Nanobody substitutions against ADP-ribosylation factor-like protein 2-binding protein

The target is ADP-ribosylation factor-like protein 2-binding protein from Entelegynae, possibly a single domain of it. The site is a helical surface mixing nonpolar side chains with charged and polar ones.

Target sequence: MATAEEDIVCISNNDCQFDTVIGYIEDIIIDPSFSKLQHNFMEKHYEKFEECEENKLEYINVFNAYTELIEKHIEASLLKRIPGFSMKEFLKDIANKQTELDGDVFDILVSFTDFISFKEMFLDYKAAKEGRTPDLSINCSKNG

Starting nanobody: EVQLVESGGGLVQAGGSLRLSCVASGIIDDDDNMAWYRQPPGNERDWVATIAPDGTYIADSVKGRFTVSRDNAKNTLYLQMNSLEPEDTATYYCWDFDDLIWGQGTLVTVSS

The predicted pose of the binder on its target:
């Protein structure tokens, strides 16, 4: 009885497609075009964000736009290799699976699915643009 | 501040073609992220296409039939729609990710 179970492992379920999707996302994230997309979006919106604790409605609007932009970029890139791919179905699969995601893949996914992570990313970007350390973070400072 | 005005909608027979325009009141360039959405009668707004610095992205339902482009000299985003089907009937909206604004929409009706 040969290795029939090796042949079956990849044929019958989303696990084979899931690992393939993760690999393609790693390729997408490494591509400079992804960093440019992310950077250009942050550059246009970072000044809206304040280091205060209040979360303005405007922040939610920026978060929703970021989510749409990044999600569509990743989904469109994946559709070139996986016809019929759905980001929404993939994100459900992540929630249902215990996964060992690459740190970079996890960081990107969290940045457009979790508002707190998103806000921290923007405040970090803003601090870097202004030559500050983000660790000073809770006061409502006024930088010109 | 920035306003978006769509045009080019109308009545067209199935199998026909139509080009939509979205004129921005401000300057657009290759670094801007912009998109087309559509809202079929009685339904929610669906994404159609996005243009971004590194290329274009098209919804699977219209892939191969629709193309998005822009002319920066005219501050205009385009949606070329070919091989139109009755299910493409919708109000088409332009969206600007940079200013977080929608256009007013242009109605496309595809008759059989």
């Amino acid at each position: 009885m040969a290795t029939a179970e090796e042949d079956i492992v990849c044929i019958s379920n989303n696990d084979c497609q899931f690992d393939t999707v993760i690999g393609y996302i790693e390729d997408i994230i490494i591509d400079p075009s992804f960093s440019k997309l992310q950077h250009n979006f942050m550059e246009k919106h970072y000044e809206k964000f304040e280091e205060c604790e209040e979360n303005k409605l405007e922040y939610i609007n920026v978060f929703n736009a970021y989510t749409e932009l990044i999600e569509k970029h990743i989904e469109a890139s994946l559709l070139k290799r996986i016809p019929g791919f759905s980001m929404k179905e993939f994100l459900k699969d992540i929630a249902n699976k215990q996964t060992e995601l690459d740190g970079d893949v996890f960081d990107i996914l969290v940045s457009f699915t979790d508002f707190i992570s998103f806000k921290e990313m923007f405040l970090d970007y803003k601090a870097a643009k202004e030559g500050r350390t983000p660790d000073l973070s809770i006061n409502c400072s006024k930088n010109g | 501040e920035v306003q978006l005005v769509e045009s080019g909608g109308g009545l067209v027979q199935a199998g026909g073609s139509l080009r939509l325009s979205c004129v921005a009141s401000g300057i657009i360039d290759d670094d801007d992220n912009m998109a087309w959405y559509r809202q079929p009668p009685g339904n929610e707004r669906d994404w159609v296409a996005t243009i971004a610095p590194d290329g274009t992205y098209i919804a699977d339902s219209v892939k191969g039939r629709f193309t998005v482009s822009r002319d920066n000299a005219k501050n205009t985003l385009y949606l070329q729609m070919n091989s139109l089907e009755p299910e493409d009937t919708a109000t088409y909206y332009c969206w600007d990710f940079d200013d977080l604004i929608w256009g007013q929409g242009t109605l496309v009706t595809v008759s059989s």

All structures and binding outcomes here are inferred by computation, not measured. Residues are numbered sequentially along each chain, not by an antibody scheme. Each round makes substitutions in the template, the best binder so far.

1. Binder Asp54 in CDR2 rests on target Ser33. Binder Phe97 in CDR3 covers target Ala65, Glu68 and Leu69, with a backbone hydrogen bond to His45. Does D54A + F97I favour or disfavour predicted binding?

Result: It disfavours predicted binding, and the template stays. Ala54 has no stable partner, Ile97 keeps only Ala65 and Leu69, and the original salt bridges give way to one between binder Asp99 and target Lys44. Reduced packing may contribute.

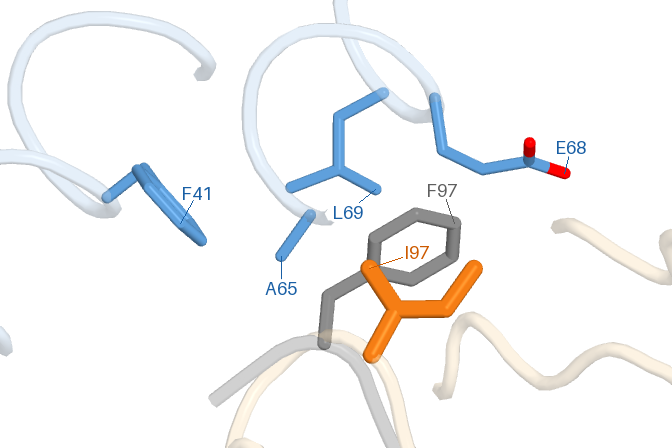
F97I is shown with the old side chain gray, the new one orange, and target Phe41, Ala65, Glu68 and Leu69 blue. These views use one predicted model apiece and draw its polar contacts as dashes; a bond that most other predictions lack is treated as absent in the text.

2. Binder Asp32 in CDR1 and Asp98 in CDR3 both form salt bridges with target Lys44. Would D32E + D98E be preferred over the template?

Result: No, the template is predicted to bind far better. The variant cannot be placed reliably. Both charges are preserved, so the extra length may be at fault at either position.

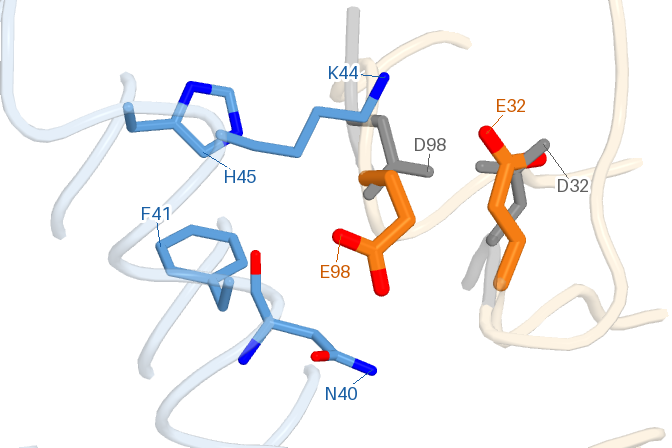
D32E and D98E are shown near target Lys44 and His45.

3. Binder Asp32 pairs with target Lys44, while Tyr57 in CDR2 lies against target His73 and Ala76, hydrogen bonding to the histidine. Is D32F + Y57S worse at binding than the template?

Result: Yes, it is predicted to be far worse. No dependable pose emerges. Bulk at 32 or lost packing at 57 could be responsible.

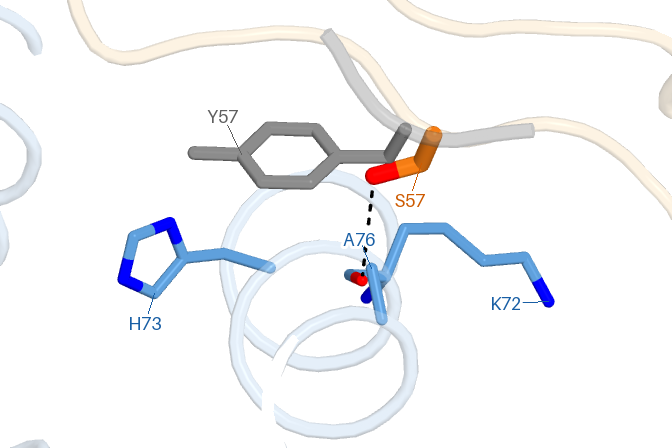
Y57S is shown beside target Lys72, His73 and Ala76.

4. Binder Pro53 in CDR2 touches target Lys36, and binder Phe97 covers the patch around target Leu69. Does P53N + F97Q bind less well than the template?

Result: Yes, far less well by prediction. Its placement is uncertain, but polar amides plausibly make poor replacements for nonpolar rings at these contacts.

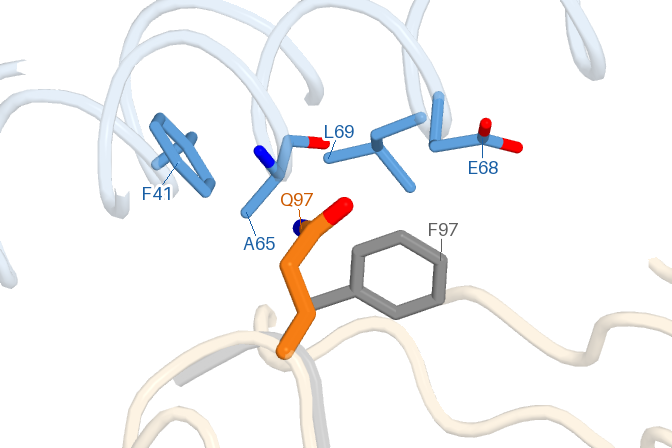
F97Q is overlaid on the template's pose near target Ala65, Glu68 and Leu69.

5. Binder Asn33 in CDR1 leans on target Leu69, and binder Pro53 on target Lys36. Does N33P + P53V weaken or strengthen binding?

Result: It greatly strengthens predicted binding and becomes the template. Pro33 keeps Leu69, while Val53 reaches target Leu37 as well as Lys36. Added nonpolar contact may outweigh the salt bridges lost by binder Asp31 and Asp32, though neither substitution is tested alone.

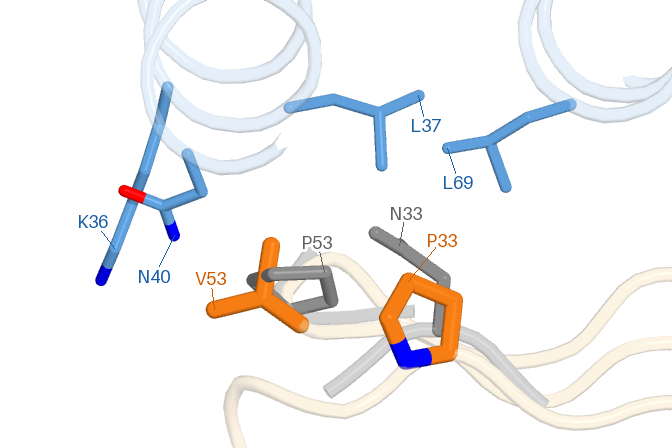
N33P and P53V are shown with target Lys36, Leu37, Asn40 and Leu69.

6. Binder Pro33 and Phe97 both contact target Leu69. Would swapping in P33V + F97K be an upgrade?

Result: No, it is a large predicted downgrade, with no trustworthy pose. One possible cost is putting lysine's charge where an aromatic ring covers nonpolar surface.

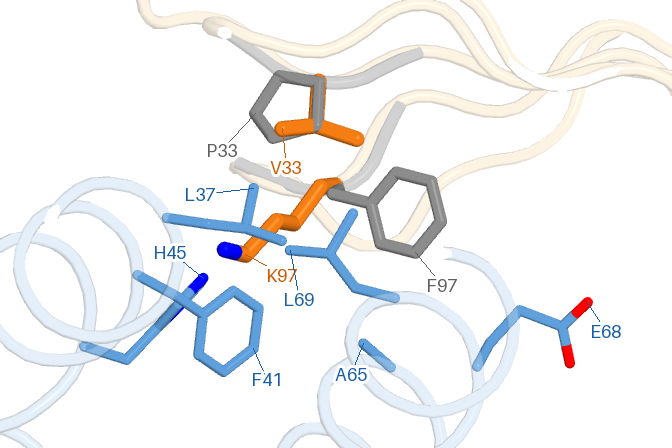
P33V and F97K are overlaid on the template's pose near target Leu37, Phe41 and Leu69.

7. Binder Pro33 sits against target Leu69, and binder Asp54 now hydrogen bonds to target His73. Does P33L + D54E favour or disfavour binding?

Result: It strongly disfavours modelled binding. The larger side chains might crowd the interface, but the complex is too uncertain to show this.

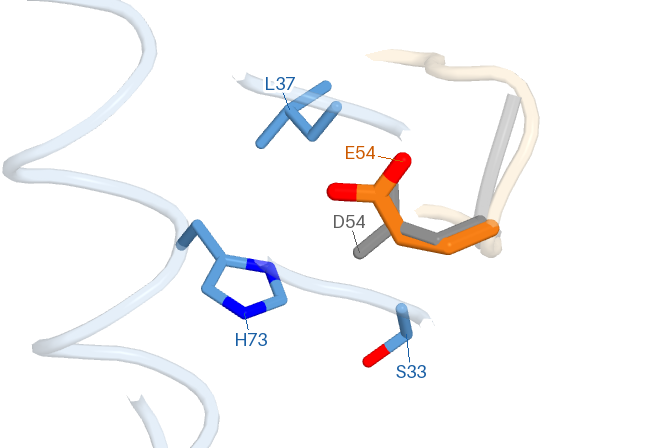
D54E is overlaid on the template's pose beside target Ser33, Leu37 and His73.

8. Binder Pro33 touches target Leu69, while binder Tyr57 engages target His73 and Ala76. Would P33N + Y57I be preferred over the template?

Result: Yes, it is predicted to bind better and is carried forward. Restored Asn33 keeps Leu69 and hydrogen bonds to target Asn40, while Ile57 meets target Lys72 and Ala76. Binder Asp31 gains backbone hydrogen bonds to target Asn40 and Lys44, and binder Asp32 regains its salt bridge. Better seating of CDR1 and aliphatic packing at 57 may offset the loss of tyrosine's hydrogen bond.

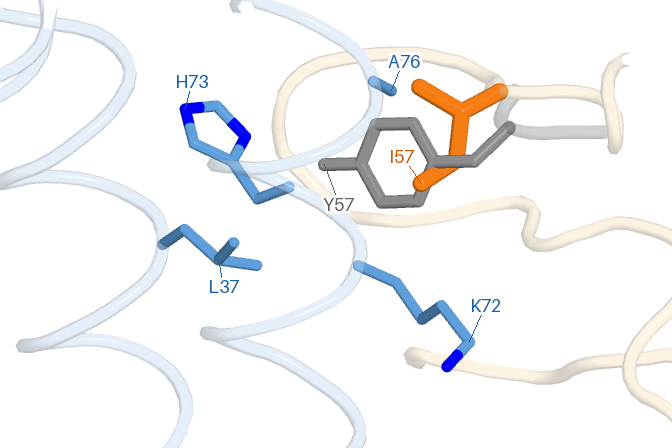
Y57I is shown among target Leu37, Lys72, His73 and Ala76.

9. Binder Asp32 pairs with target Lys44. Binder Asp54 contacts target Ser33 and Leu37 and hydrogen bonds to His73. Is D32S + D54A worse at binding than the template?

Result: No, it is predicted to be better and becomes the template. Ser32 only grazes Lys44, and Ala54 retains Ser33 and Leu37. The contacts alone do not explain the gain; perhaps shedding charge lowers the cost of displacing water from the interface.

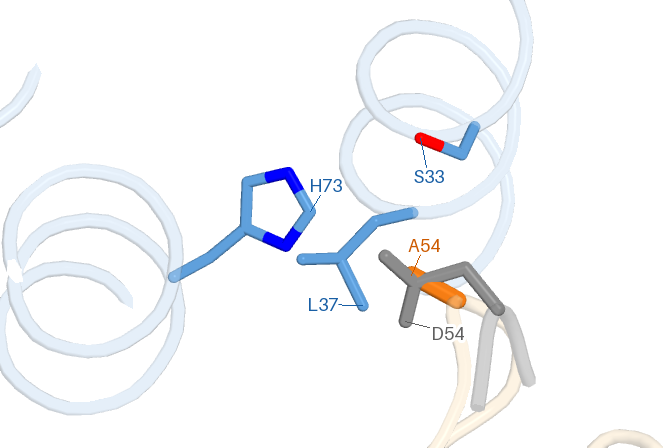
D54A is shown beside target Ser33, Leu37 and His73.

10. In the binder's CDR3, Phe97 covers target Ala65, Glu68 and Leu69, and Leu100 rests on target His45, Asn61 and Val62. Does F97G + L100V bind less well than the template?

Result: Yes, computed binding is far weaker. Gly97 makes only glancing contacts, Val100 moves to target Phe41 and Ala65, and CDR1 loses its hydrogen bonds as the pose shifts. The smaller residues probably leave this surface underfilled.

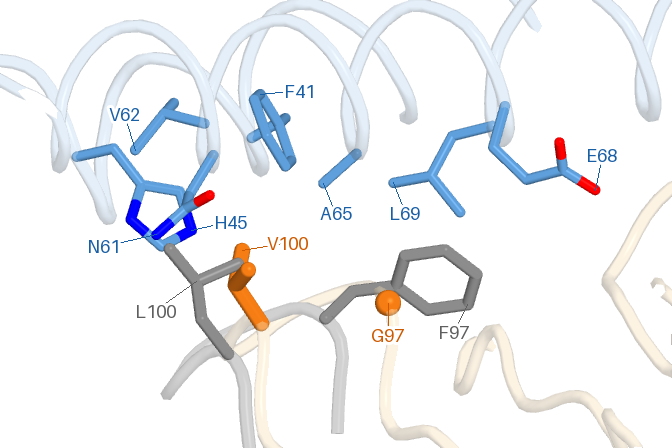
F97G and L100V are shown with target Phe41, His45, Val62, Ala65 and Leu69.

11. Binder Ser32 brushes target Lys44, and binder Phe97 spans target Ala65, Glu68 and Leu69. Does S32W + F97M weaken or strengthen binding?

Result: It sharply weakens predicted binding. Trp32 finds no lasting contact, Met97 loses Ala65, and the backbone bond to target His45 passes to binder Asp98. Binder Asp31 also loses its bond to target Asn40. Methionine may fit less well than a flat ring, or tryptophan may disturb CDR1.

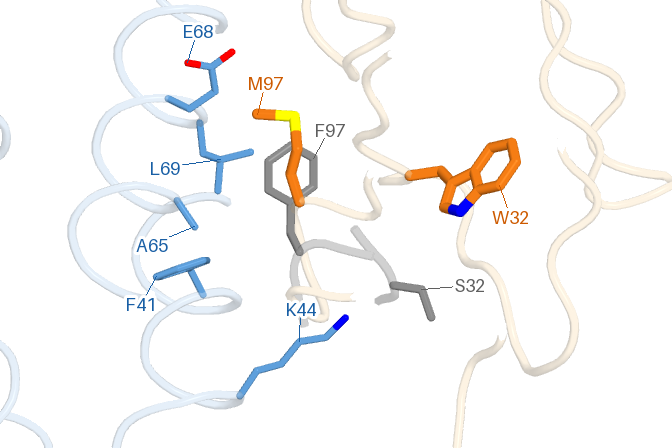
S32W and F97M are shown near target Lys44, Ala65, Glu68 and Leu69.

12. Binder Val53 nestles against target Lys36, Leu37 and Asn40, while binder Asp98 pairs with target Lys44. Would V53W + D98W be an upgrade?

Result: No, a large downgrade is predicted. In a shifted pose, Trp53 reaches target Ser33 and His73, and Trp98 meets target Leu37, Asn40, Phe41 and Leu69. The Lys44 salt bridge and CDR1 hydrogen bonds disappear, suggesting that the bulky rings gain contacts by displacing a better arrangement.

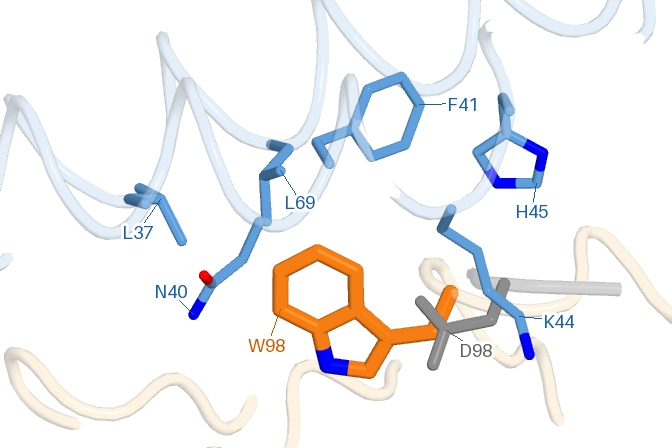
D98W is shown among target Leu37, Asn40, Phe41 and Lys44.

13. Binder Ala54 touches target Ser33 and Leu37, and binder Asp98 holds its salt bridge to target Lys44. Does A54G + D98Y favour or disfavour binding?

Result: It heavily disfavours predicted binding. Gly54 scarcely reaches Ser33, Tyr98 touches Lys44 without pairing charges, and binder Asp31 loses its bond to that lysine. Both the missing methyl group and the missing charge could matter.

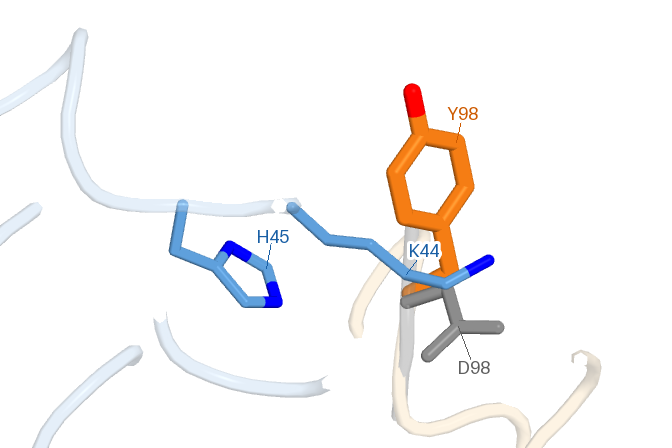
D98Y is shown beside target Lys44 and His45.

14. In the binder's CDR2, Ala52 skims target Leu37 and Leu69, and Ile57 lies on target Lys72 and Ala76. Would A52Y + I57W be preferred over the template?

Result: No, the template is expected to bind better. Tyr52 contacts both leucines and hydrogen bonds to target His73, but Trp57 trades Lys72 for target Lys80, and binder Ala54 loses Leu37. The added bulk may spoil the loop's fit.

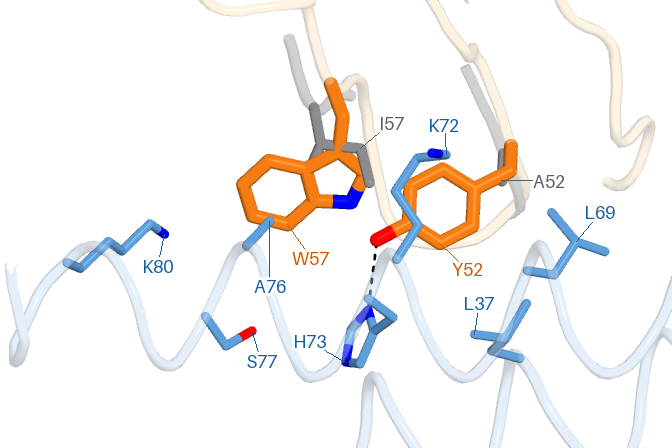
A52Y and I57W are shown with target Leu37, Leu69, His73, Ala76 and Lys80.

15. Binder Val53 contacts target Lys36, Leu37 and Asn40, and binder Ile57 contacts target Lys72 and Ala76. Is V53P + I57Y worse at binding than the template?

Result: Yes, it is predicted to be far worse. Pro53 keeps only Lys36, while Tyr57 regains its hydrogen bond to target His73 but leaves Lys72. That bond apparently cannot repay the lost packing.

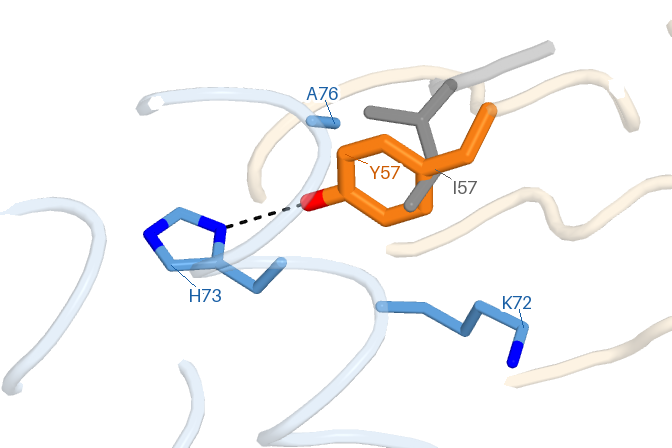
I57Y is shown beside target Lys72, His73 and Ala76.

The best design comes from round 9. It carries D32S + P53V + D54A + Y57I and is predicted to bind far better than the start, with a confidently modelled interface.

Final sequence: EVQLVESGGGLVQAGGSLRLSCVASGIIDDDSNMAWYRQPPGNERDWVATIAVAGTIIADSVKGRFTVSRDNAKNTLYLQMNSLEPEDTATYYCWDFDDLIWGQGTLVTVSS

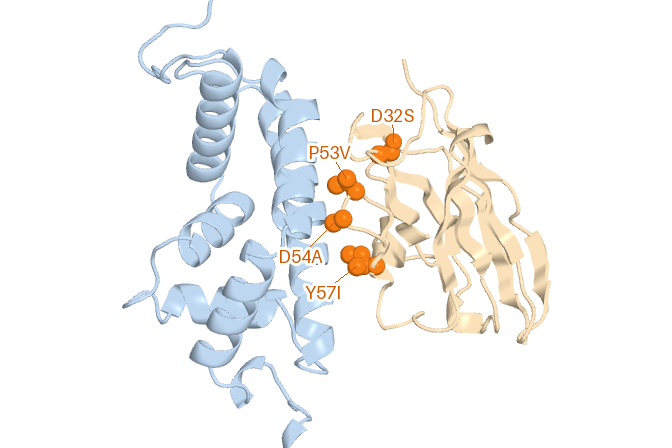
The final complex shows the target pale blue, the binder pale orange, and side chains that differ from the start as orange spheres.

The predictions favour compact nonpolar side chains in the binder's CDR2: Val53 and Ala54 around target Leu37, and Ile57 against target Lys72 and Ala76. In CDR3 they favour aromatic Phe97 over target Ala65 and Leu69, short acidic Asp98 at target Lys44, and aliphatic Leu100 by target His45 and Val62. In CDR1 they favour a small residue at 32, with Asn33 and the Asp31 backbone supplying hydrogen bonds around target Asn40. Framework Tyr37 and Trp47, never varied, meet target Glu68 and Lys72 respectively.

Because the substitutions come in pairs, these individual preferences remain inferences. On that footing, the predictions argue against replacing Phe97 or Asp98, enlarging CDR2 with bulky aromatics, or adding contacts at the expense of the CDR1 hydrogen bonds.